# Fitting a Three-Helix Minibinder to a Heavy-Metal-Associated Domain

## The starting complex

The target is a heavy-metal-associated domain-containing protein from *Streptococcus iniae*. The binder is a 93-residue protein built from three helices. Every structure and every effect on binding described here comes from computer prediction, not from a laboratory measurement.

Target sequence: MEKIYTISGMKCQGCAQNVKDKLEAVPGVKRVRVDLDNKQVFVQGFIWEPLLKRALASSKFSLTKYQDH

Starting binder sequence: SAAELLAETASIIKATDLNLAYYRKTLRARGVSEREIERNFAAAVSATRELKRKYEELERRPSERTMREIRRLIRKVDREARRLERWYYRVVN

Structure prediction before any mutation:
Amino acid sequence: MEKIYTISGMKCQGCAQNVKDKLEAVPGVKRVRVDLDNKQVFVQGFIWEPLLKRALASSKFSLTKYQDH
Amino acid sequence: SAAELLAETASIIKATDLNLAYYRKTLRARGVSEREIERNFAAAVSATRELKRKYEELERRPSERTMREIRRLIRKVDREARRLERWYYRVVN
């Protein structure tokens, strides 16, 4: 199962790595891939959005669900 | 492998328990009764409990049958948790 989220505040590769590290530490998350150009993360695993948001709560980053048409 | 499935299943159980606890905290803060919370959580809690029992069984005695049952129960937990999630968001919008 894979979910796509948009991350605001993610502007450089250092930010992308920081976001990846924080999200990969969340229980249920198997793998995170970052697309910096589109400011998106691809999260594989058994995913709970509130847990992802909580992992970023102390940071400048914020997460919203990407709606793909 | 049994080892990979055990690690994955433990992670899923922990993630689910944490998220259900978060939902309970929010619902209580919004004034939802304990009775209504229990009613809407019952299926997800029961499915997660089933998964926990099978996880412990696989931990004690690896078998292909138990691994197949765990994979089925993971799908059941997902279905019941998503049903609960839809209700949750209607309540807290």
């Amino acid at each position: 199962m894979e979910k796509i989220y948009t991350i605001s505040g993610m502007k450089c590769q250092g930010c992308a790595q920081n976001v990846k590290d924080k999200l990969e530490a969340v229980p249920g998350v198997k793998r995170v891939r970052v697309d910096l150009d589109n400011k998106q993360v691809f999260v594989q695993g058994f995913i709970w959005e509130p847990l992802l948001k909580r992992a970023l709560a102390s940071s400048k980053f914020s997460l919203t669900k990407y709606q793909d048409h | 492998s049994a080892a990979e499935l055990l690690a994955e299943t433990a992670s899923i159980i922990k993630a689910t328990d944490l998220n259900l606890a978060y939902y309970r905290k929010t619902l209580r803060a919004r004034g939802v009764s304990e009775r209504e919370i229990e009613r809407n959580f019952a299926a997800a809690v029961s499915a997660t409990r089933e998964l926990k029992r099978k996880y412990e069984e696989l931990e004690r005695r690896p078998s292909e049958r138990t691994m197949r049952e765990i994979r089925r129960l993971i799908r059941k937990v997902d279905r019941e948790a998503r049903r609960l999630e839809r209700w949750y968001y209607r309540v807290v919008n």

In the starting model, helices 1 and 3 of the binder lie against the target. Helix 1 runs past the target's Pro27–Gly28 loop, where Ser11 hydrogen-bonds to the backbone of Gly28 and Lys14, Ala15 and Leu18 rest on Pro27. Further along, Thr16, Asn19 and Tyr23 meet target Trp48, and Tyr22 meets Pro50. From helix 3, Ile74 and Asp78 touch target Phe46, and Ala81 touches Trp48. Binder Arg82 sits near target Lys3, a pairing of like charges. This design is the first incumbent, the running best against which each trial is compared.

## Trial 1: Leu18Ala, Tyr23Arg and Ala81Ser

Three replacements enter together. In the incumbent, Leu18 touches target Pro27 and Leu51, while Tyr23 and Ala81 both touch Trp48. Adding all three to the binder should make binding weaker, according to the model. The incumbent stays. The complex is not placed reliably enough to read new contacts. A likely reason is the loss of nonpolar surface at 18 combined with a charge at 23 beside Trp48, though the three effects cannot be separated.

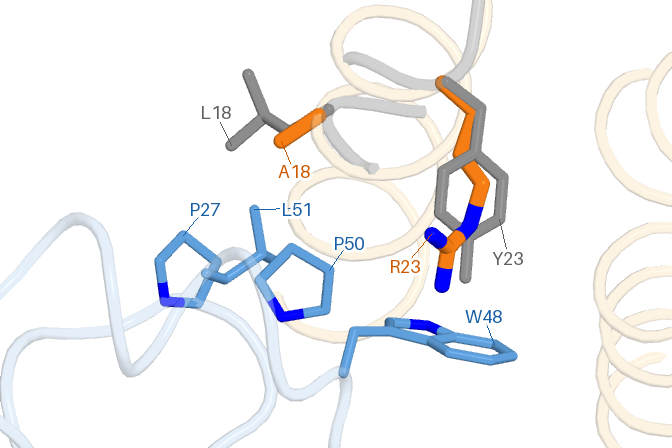
Leu18Ala and Tyr23Arg near target residues Pro27, Trp48, Pro50 and Leu51, with the old side chains gray, the new ones orange and the target's residues blue. Here and below, any dashes link polar atoms that lie close in one sampled model; the description keeps to bonds found in a majority of the models.

## Trial 2: Asn19Arg

Asn19, on helix 1, touches target Trp48 and Leu51. Following Asn19Arg, the binder–target complex shows essentially unchanged predicted binding, and the incumbent stays. Arg19 keeps Trp48 but loses Leu51. Around it, Tyr22 moves from Pro50 to Trp48, Thr16 and Ala81 leave Trp48, and the backbone of Ser11 gains a hydrogen bond with that of Gly28. The gains and losses plausibly offset one another.

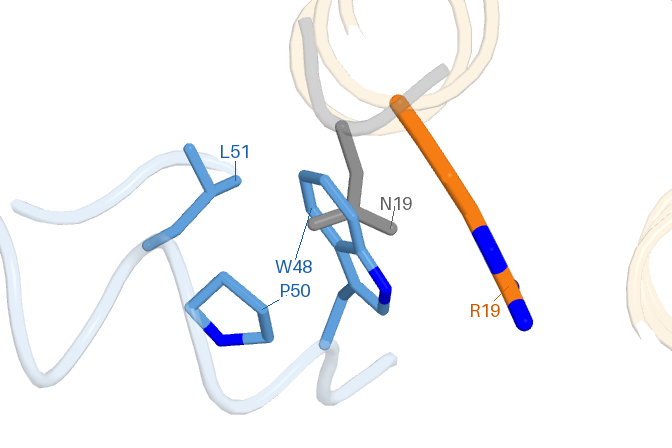
Asn19Arg near target residues Trp48, Pro50 and Leu51.

## Trial 3: Ala15Phe

Ala15 is a small residue on helix 1, resting on target Pro27. Introducing Ala15Phe into the binder greatly decreases its predicted affinity for the target. The incumbent stays, and the model offers no dependable placement from which to read Phe15's contacts. Size is the likely problem: a large aromatic ring probably needs more room than this spot allows.

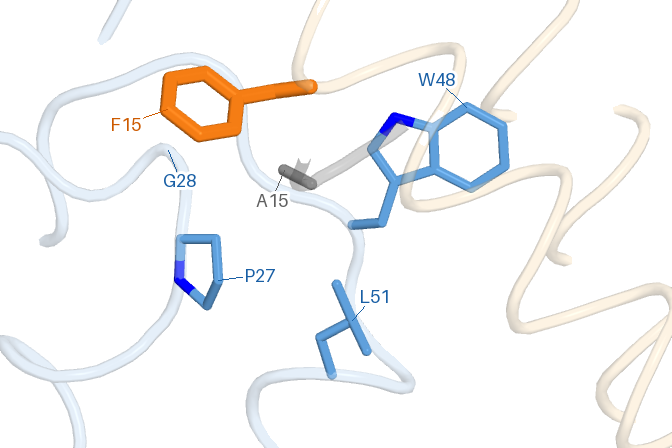
Ala15Phe near target residues Pro27, Gly28, Trp48 and Leu51.

## Trial 4: Asn19Ala and Asp78Arg

Asn19 again touches target Trp48 and Leu51; Asp78, on helix 3, touches Phe46. For Asn19Ala with Asp78Arg, the model expects binding to rise, and the pair becomes the new incumbent. Both new residues keep the contacts of the old ones. Nearby, Thr16 gains a hydrogen bond to Trp48, Tyr23 reaches Pro50, and Glu85 reaches Trp48. The longer Arg78 may offer Phe46 more surface than Asp did, but the pair does not show which replacement matters more.

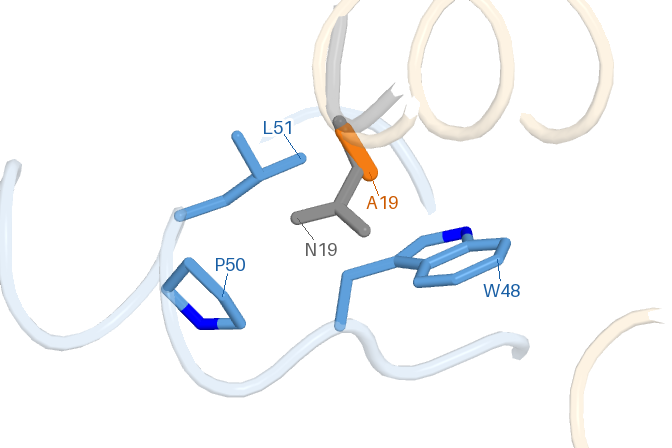
Asn19Ala near target residues Trp48, Pro50 and Leu51.

## Trial 5: Glu8Gln, Ser11Gln and Ala15Phe

Glu8 lies at the edge of the interface, just grazing target Lys30. Ser11 hydrogen-bonds to the backbone of Gly28, and Ala15 rests on Pro27. As a result of these three replacements, predicted affinity decreases sharply, and the incumbent stays. No trustworthy pose remains to show new contacts. Ala15Phe had a similarly large effect alone, so its bulk could account for much of the loss; the other two remain unjudged.

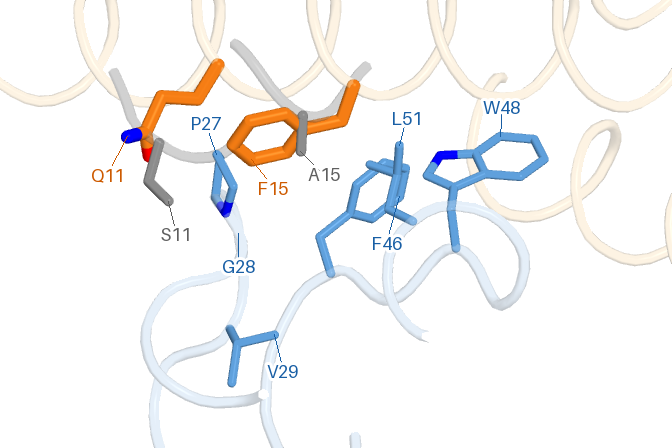
Ala15Phe and Ser11Gln near target residues Pro27, Gly28, Val29, Phe46, Trp48 and Leu51.

## Trial 6: Ser11Leu and Ile12Phe

These neighbors on helix 1 do different work: Ser11 hydrogen-bonds to the backbone of target Gly28, and Ile12 packs against Phe46. Adding Ser11Leu and Ile12Phe to the binder should make binding much weaker, by the model's estimate. The incumbent stays, and the new side chains cannot be placed with confidence. Both are larger than those they replace, so crowding is a reasonable suspicion, but neither was tested alone here.

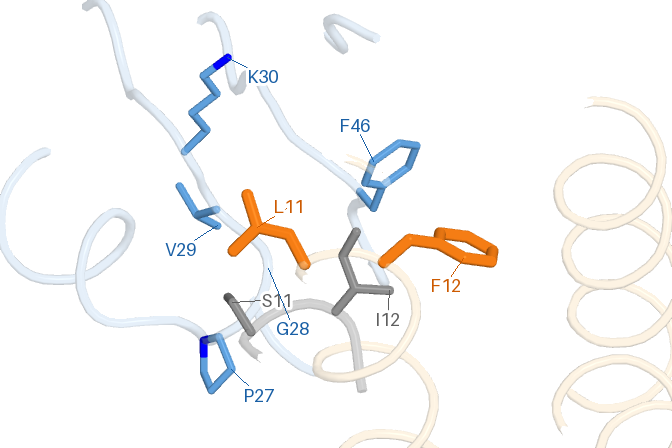
Ser11Leu and Ile12Phe near target residues Pro27, Gly28, Val29, Lys30 and Phe46.

## Trial 7: Ala15Arg

Position 15 returns, with Ala15 still resting on target Pro27. Following Ala15Arg, the binder–target complex shows severely impaired predicted binding, and the incumbent stays. Yet Arg15 touches both Pro27 and Leu51 and hydrogen-bonds to the backbone of Phe46. The whole pose shifts: Glu85 gains a salt bridge with Lys3, while Ser11 loses its bond to Gly28, and Lys14 and Thr16 lose their packing on Pro27 and Trp48. Arginine's size probably forces this rearrangement, and the new contacts do not make up for it.

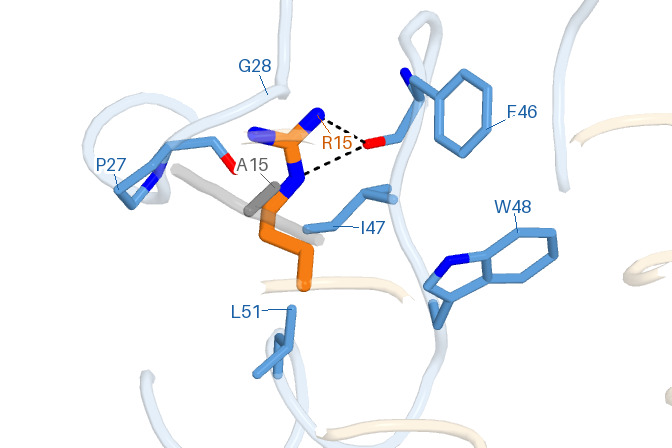
Ala15Arg near target residues Pro27, Gly28, Phe46, Ile47, Trp48 and Leu51.

## Trial 8: Tyr22Leu, Tyr23Phe and Val91Ala

Tyr22 touches target Pro50, Tyr23 touches Trp48 and Pro50, and Val91 has no steady target contact. Introducing the three replacements into the binder leaves its predicted affinity for the target about unchanged, so the incumbent stays. Leu22 now meets Arg54, while Phe23 keeps both of Tyr23's contacts. That suggests the hydroxyl of Tyr23 contributes little, although compensation among the three cannot be excluded.

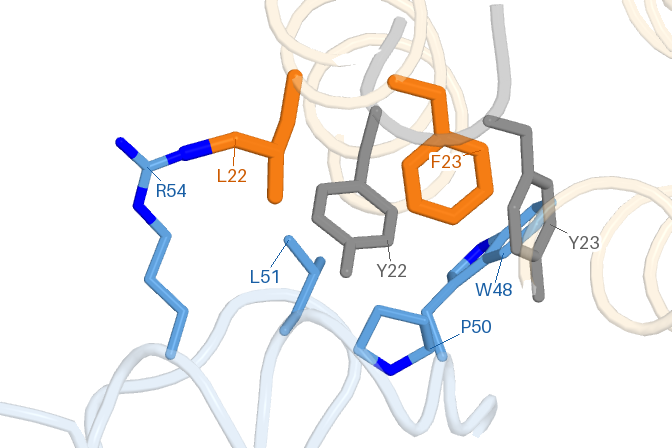
Tyr22Leu and Tyr23Phe near target residues Trp48, Pro50, Leu51 and Arg54.

## Trial 9: Ser11Lys, Ala15Leu and Arg78Glu

Ser11 bonds to the backbone of target Gly28, Ala15 rests on Pro27, and Arg78 packs on Phe46. For this trio, the model expects binding to fall steeply. The incumbent stays, with no reliable pose to inspect. Leu15 is nonpolar but still much larger than alanine, so size at 15 is again a plausible cause; the charge changes at 11 and 78 may add to it.

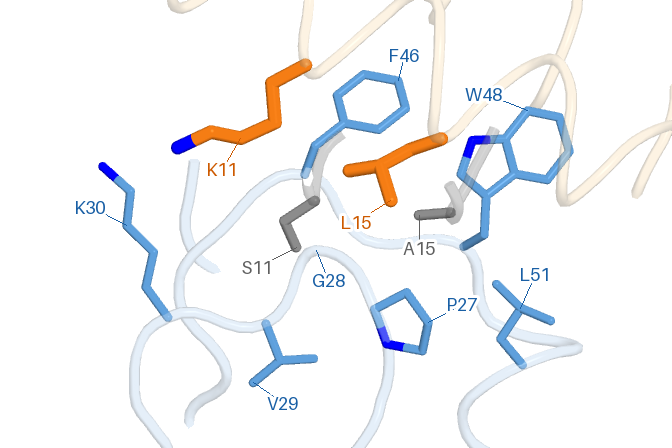
Ser11Lys and Ala15Leu near target residues Pro27, Gly28, Val29, Lys30, Phe46, Trp48 and Leu51.

## Trial 10: Glu8Met and Leu18Phe

Glu8 grazes target Lys30, and Leu18 packs against Pro27 and Leu51. As a result of Glu8Met and Leu18Phe, predicted affinity decreases by a large margin, and the incumbent stays. Met8 has no steady contact. Phe18 keeps both of leucine's partners, but the hydrogen bonds from Ser11 to Gly28 and from Thr16 to Trp48 disappear. The bulkier ring may disturb its surroundings, though Glu8Met could share the blame.

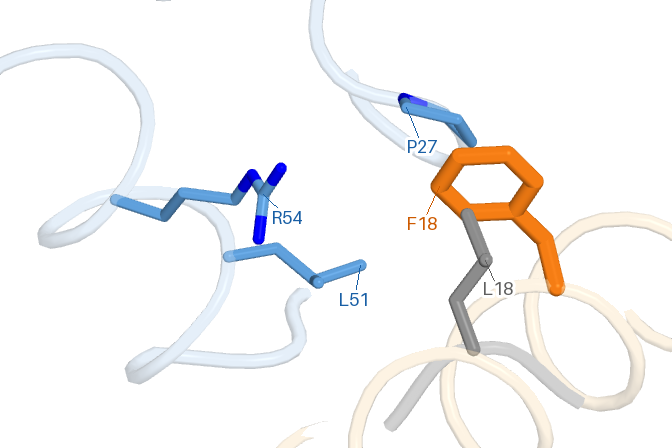
Leu18Phe near target residues Pro27, Leu51 and Arg54.

## Trial 11: Glu8Met and Arg78Gln

Glu8 still only grazes target Lys30, while Arg78 packs on Phe46. Adding Glu8Met and Arg78Gln to the binder should make binding weaker, the model predicts, and the incumbent stays. Gln78 still touches Phe46, and Met8 finds no steady partner. Tyr22 leaves Pro50 for Leu51 and Arg54. Glutamine is shorter than arginine and uncharged, which may weaken its hold, but the pair leaves the cause open.

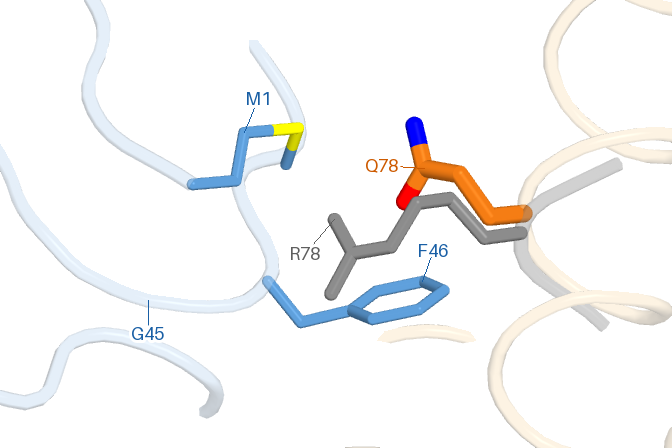
Arg78Gln near target residues Met1, Gly45 and Phe46.

## Trial 12: Ala15Gly

This time the residue at 15, which rests on target Pro27, becomes smaller. Following Ala15Gly, the binder–target complex shows about the same predicted binding, and the incumbent stays. Gly15 only brushes Pro27, Trp48 and Leu51, while the backbone of Ser11 gains a hydrogen bond with that of Gly28. Alanine's methyl group is small, so losing it probably costs little.

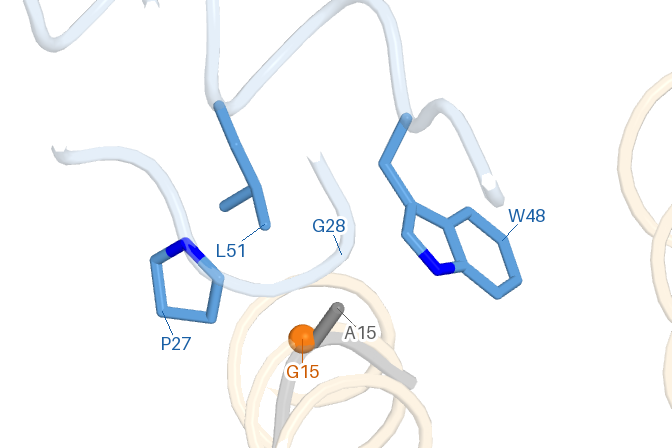
Ala15Gly near target residues Pro27, Gly28, Trp48 and Leu51.

## Trial 13: Val77Leu

Val77, on helix 3, packs against target Phe46. Introducing Val77Leu into the binder increases its predicted affinity for the target, and the design becomes the new incumbent. Leu77 keeps the Phe46 contact, probably with more nonpolar surface. Tyr22 also trades Pro50 for Leu51 and Arg54, but the same shift accompanied the weaker result with Arg78Gln, so it does not explain the gain by itself.

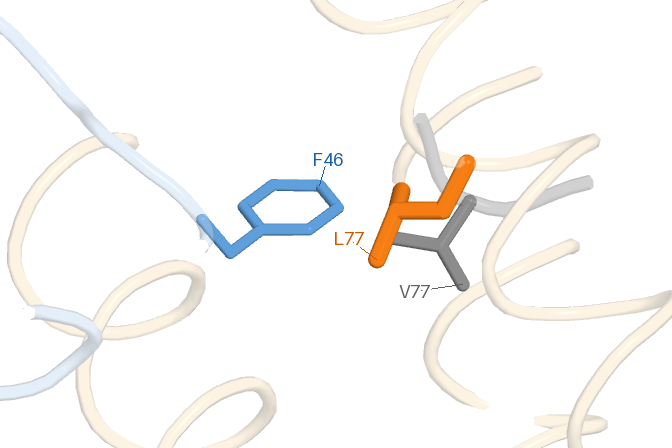
Val77Leu near target residue Phe46.

## Trial 14: Ser11Gly

Ser11's side chain hydrogen-bonds to the backbone of target Gly28. For Ser11Gly, the model expects binding to hold at about the same level, and the incumbent stays. Gly11 merely skims Pro27 and Gly28. The lost hydrogen bond therefore seems to contribute little overall, perhaps because serine gives up contacts with water to make it.

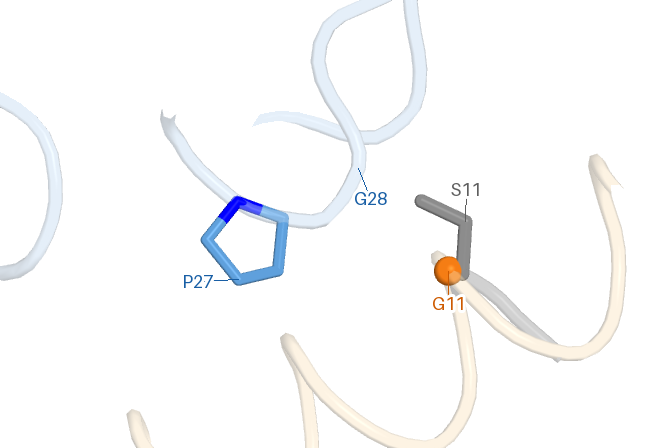
Ser11Gly near target residues Pro27 and Gly28.

## Trial 15: Tyr22Leu, Tyr23Ile and Ala44Val

Tyr22 packs on target Leu51 and Arg54 and hydrogen-bonds to Arg54. Tyr23 packs on Trp48 and Pro50, while Ala44, on helix 2, has no steady contact. As a result of the three replacements, predicted affinity increases, and they are carried forward in a new incumbent. Leu22 touches Pro50, Leu51 and Arg54; Ile23 keeps Trp48 and Pro50; Val44 reaches Trp48. Added nonpolar contact around Trp48 is a likely contributor, but the individual shares are unknown.

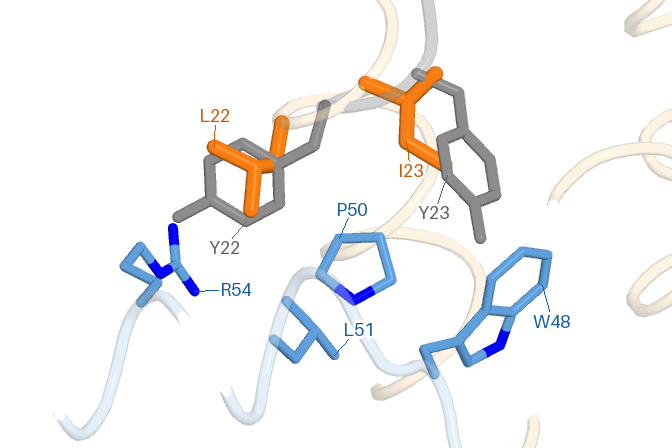
Tyr22Leu and Tyr23Ile near target residues Trp48, Pro50, Leu51 and Arg54.

## Trial 16: Ala15Gly

The glycine replacement is repeated in the new background, where Ala15 still rests on target Pro27. Adding Ala15Gly to the binder should make binding no different, or nearly so, in the model's view. The incumbent stays. Gly15 again makes only glancing contact with Pro27, Trp48 and Leu51, consistent with a small contribution from the methyl group.

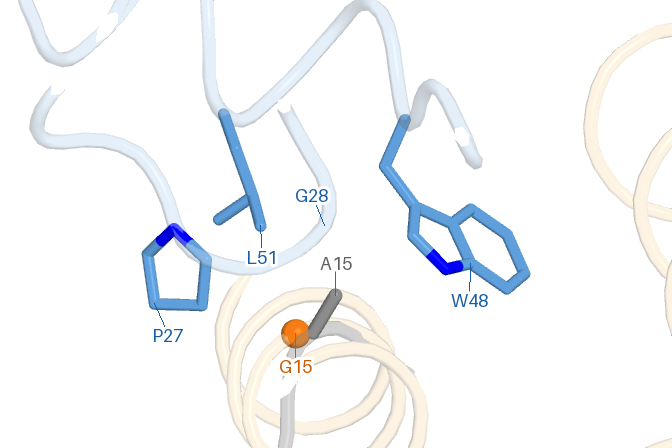
Ala15Gly, in the later background, near target residues Pro27, Gly28, Trp48 and Leu51.

## Trial 17: Ala15Glu and Glu85Ile

Ala15 rests on target Pro27. Glu85, on helix 3, packs on Trp48 and Pro50 and hydrogen-bonds to the backbone of Glu49, despite the like charge of that residue's side chain. Following Ala15Glu and Glu85Ile, the binder–target complex shows badly impaired predicted binding. The incumbent stays, and no pose is secure enough to interpret. Glu15 is another large side chain at a position that has tolerated only small ones, but losing Glu85's hydrogen bond may also matter.

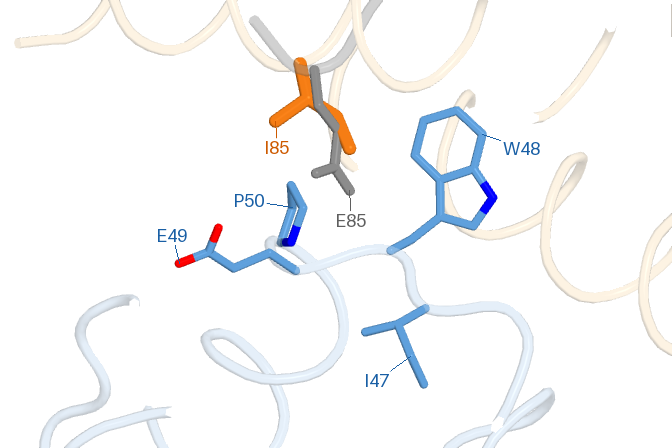
Glu85Ile near target residues Ile47, Trp48, Glu49 and Pro50.

## Trial 18: Ala15Gly, Ile23Phe and Phe41Ile

Ala15 rests on target Pro27, Ile23 packs on Trp48 and Pro50, and Phe41 has no steady target contact. Introducing the three replacements into the binder leaves its predicted affinity for the target about unchanged, and the incumbent stays. Phe23 keeps both of isoleucine's contacts, and Gly15 only brushes the surface. Glu8 loses its contacts with Lys30, including a salt bridge. Similar nonpolar character at 23 may explain much of the balance.

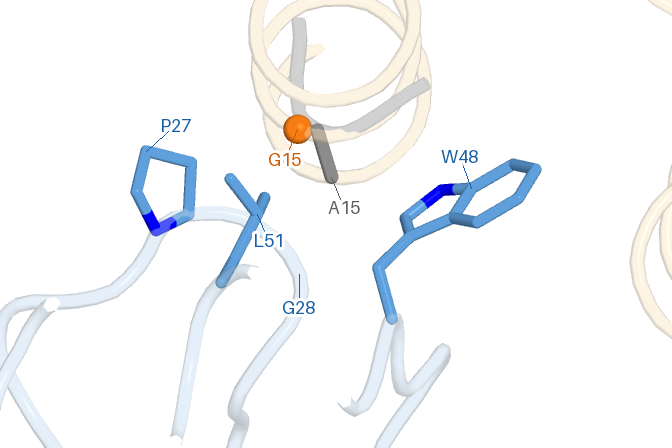
Ala15Gly near target residues Pro27, Gly28, Trp48 and Leu51.

## The final design

The best design is the one from trial 15. It carries Asn19Ala, Tyr22Leu, Tyr23Ile, Ala44Val, Val77Leu and Asp78Arg, and its predicted improvement over the starting design is large.

Final binder sequence: SAAELLAETASIIKATDLALALIRKTLRARGVSEREIERNFAAVVSATRELKRKYEELERRPSERTMREIRRLIRKLRREARRLERWYYRVVN

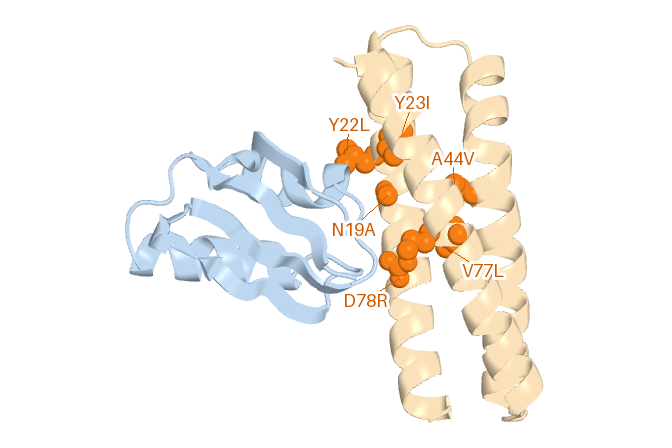
The whole final complex, with the target pale blue, the binder pale orange and the side chains that differ from the start shown as orange spheres.

## What this target wants from a binder

The predictions favor a largely nonpolar surface laid over target Phe46, Trp48, Pro50 and Leu51, with a close approach at Pro27.

Position 15 gives the clearest lesson: keep it small. Alanine and glycine are predicted to be nearly equivalent, whereas phenylalanine and arginine are each strongly unfavorable alone. Leucine and glutamate appear only in combinations that also do badly.

Position 77 favors leucine over valine against Phe46. Position 23 accepts tyrosine, phenylalanine or isoleucine beside Trp48 and Pro50; arginine appears only in a weaker combination. Leucine at 22 and valine at 44 belong to a favorable set, but their separate effects are unknown.

At 78, arginine arrives in a favorable pair, while glutamine and glutamate occur in unfavorable combinations. Arginine is therefore the sensible choice, though not a proven one. Position 19 does not appear to need asparagine. Leucine at 18 is worth keeping, since both sets that replace it do worse.

Ser11's hydrogen bond appears dispensable, as glycine holds its own there, but larger residues at 11 have been tried only alongside other changes. Glu85 also merits caution, because its one replacement came with a change at 15.

Above all, counting contacts is not enough. Arg15 gains several and is still predicted to bind far worse, so a new side chain must fit without displacing the rest of the interface.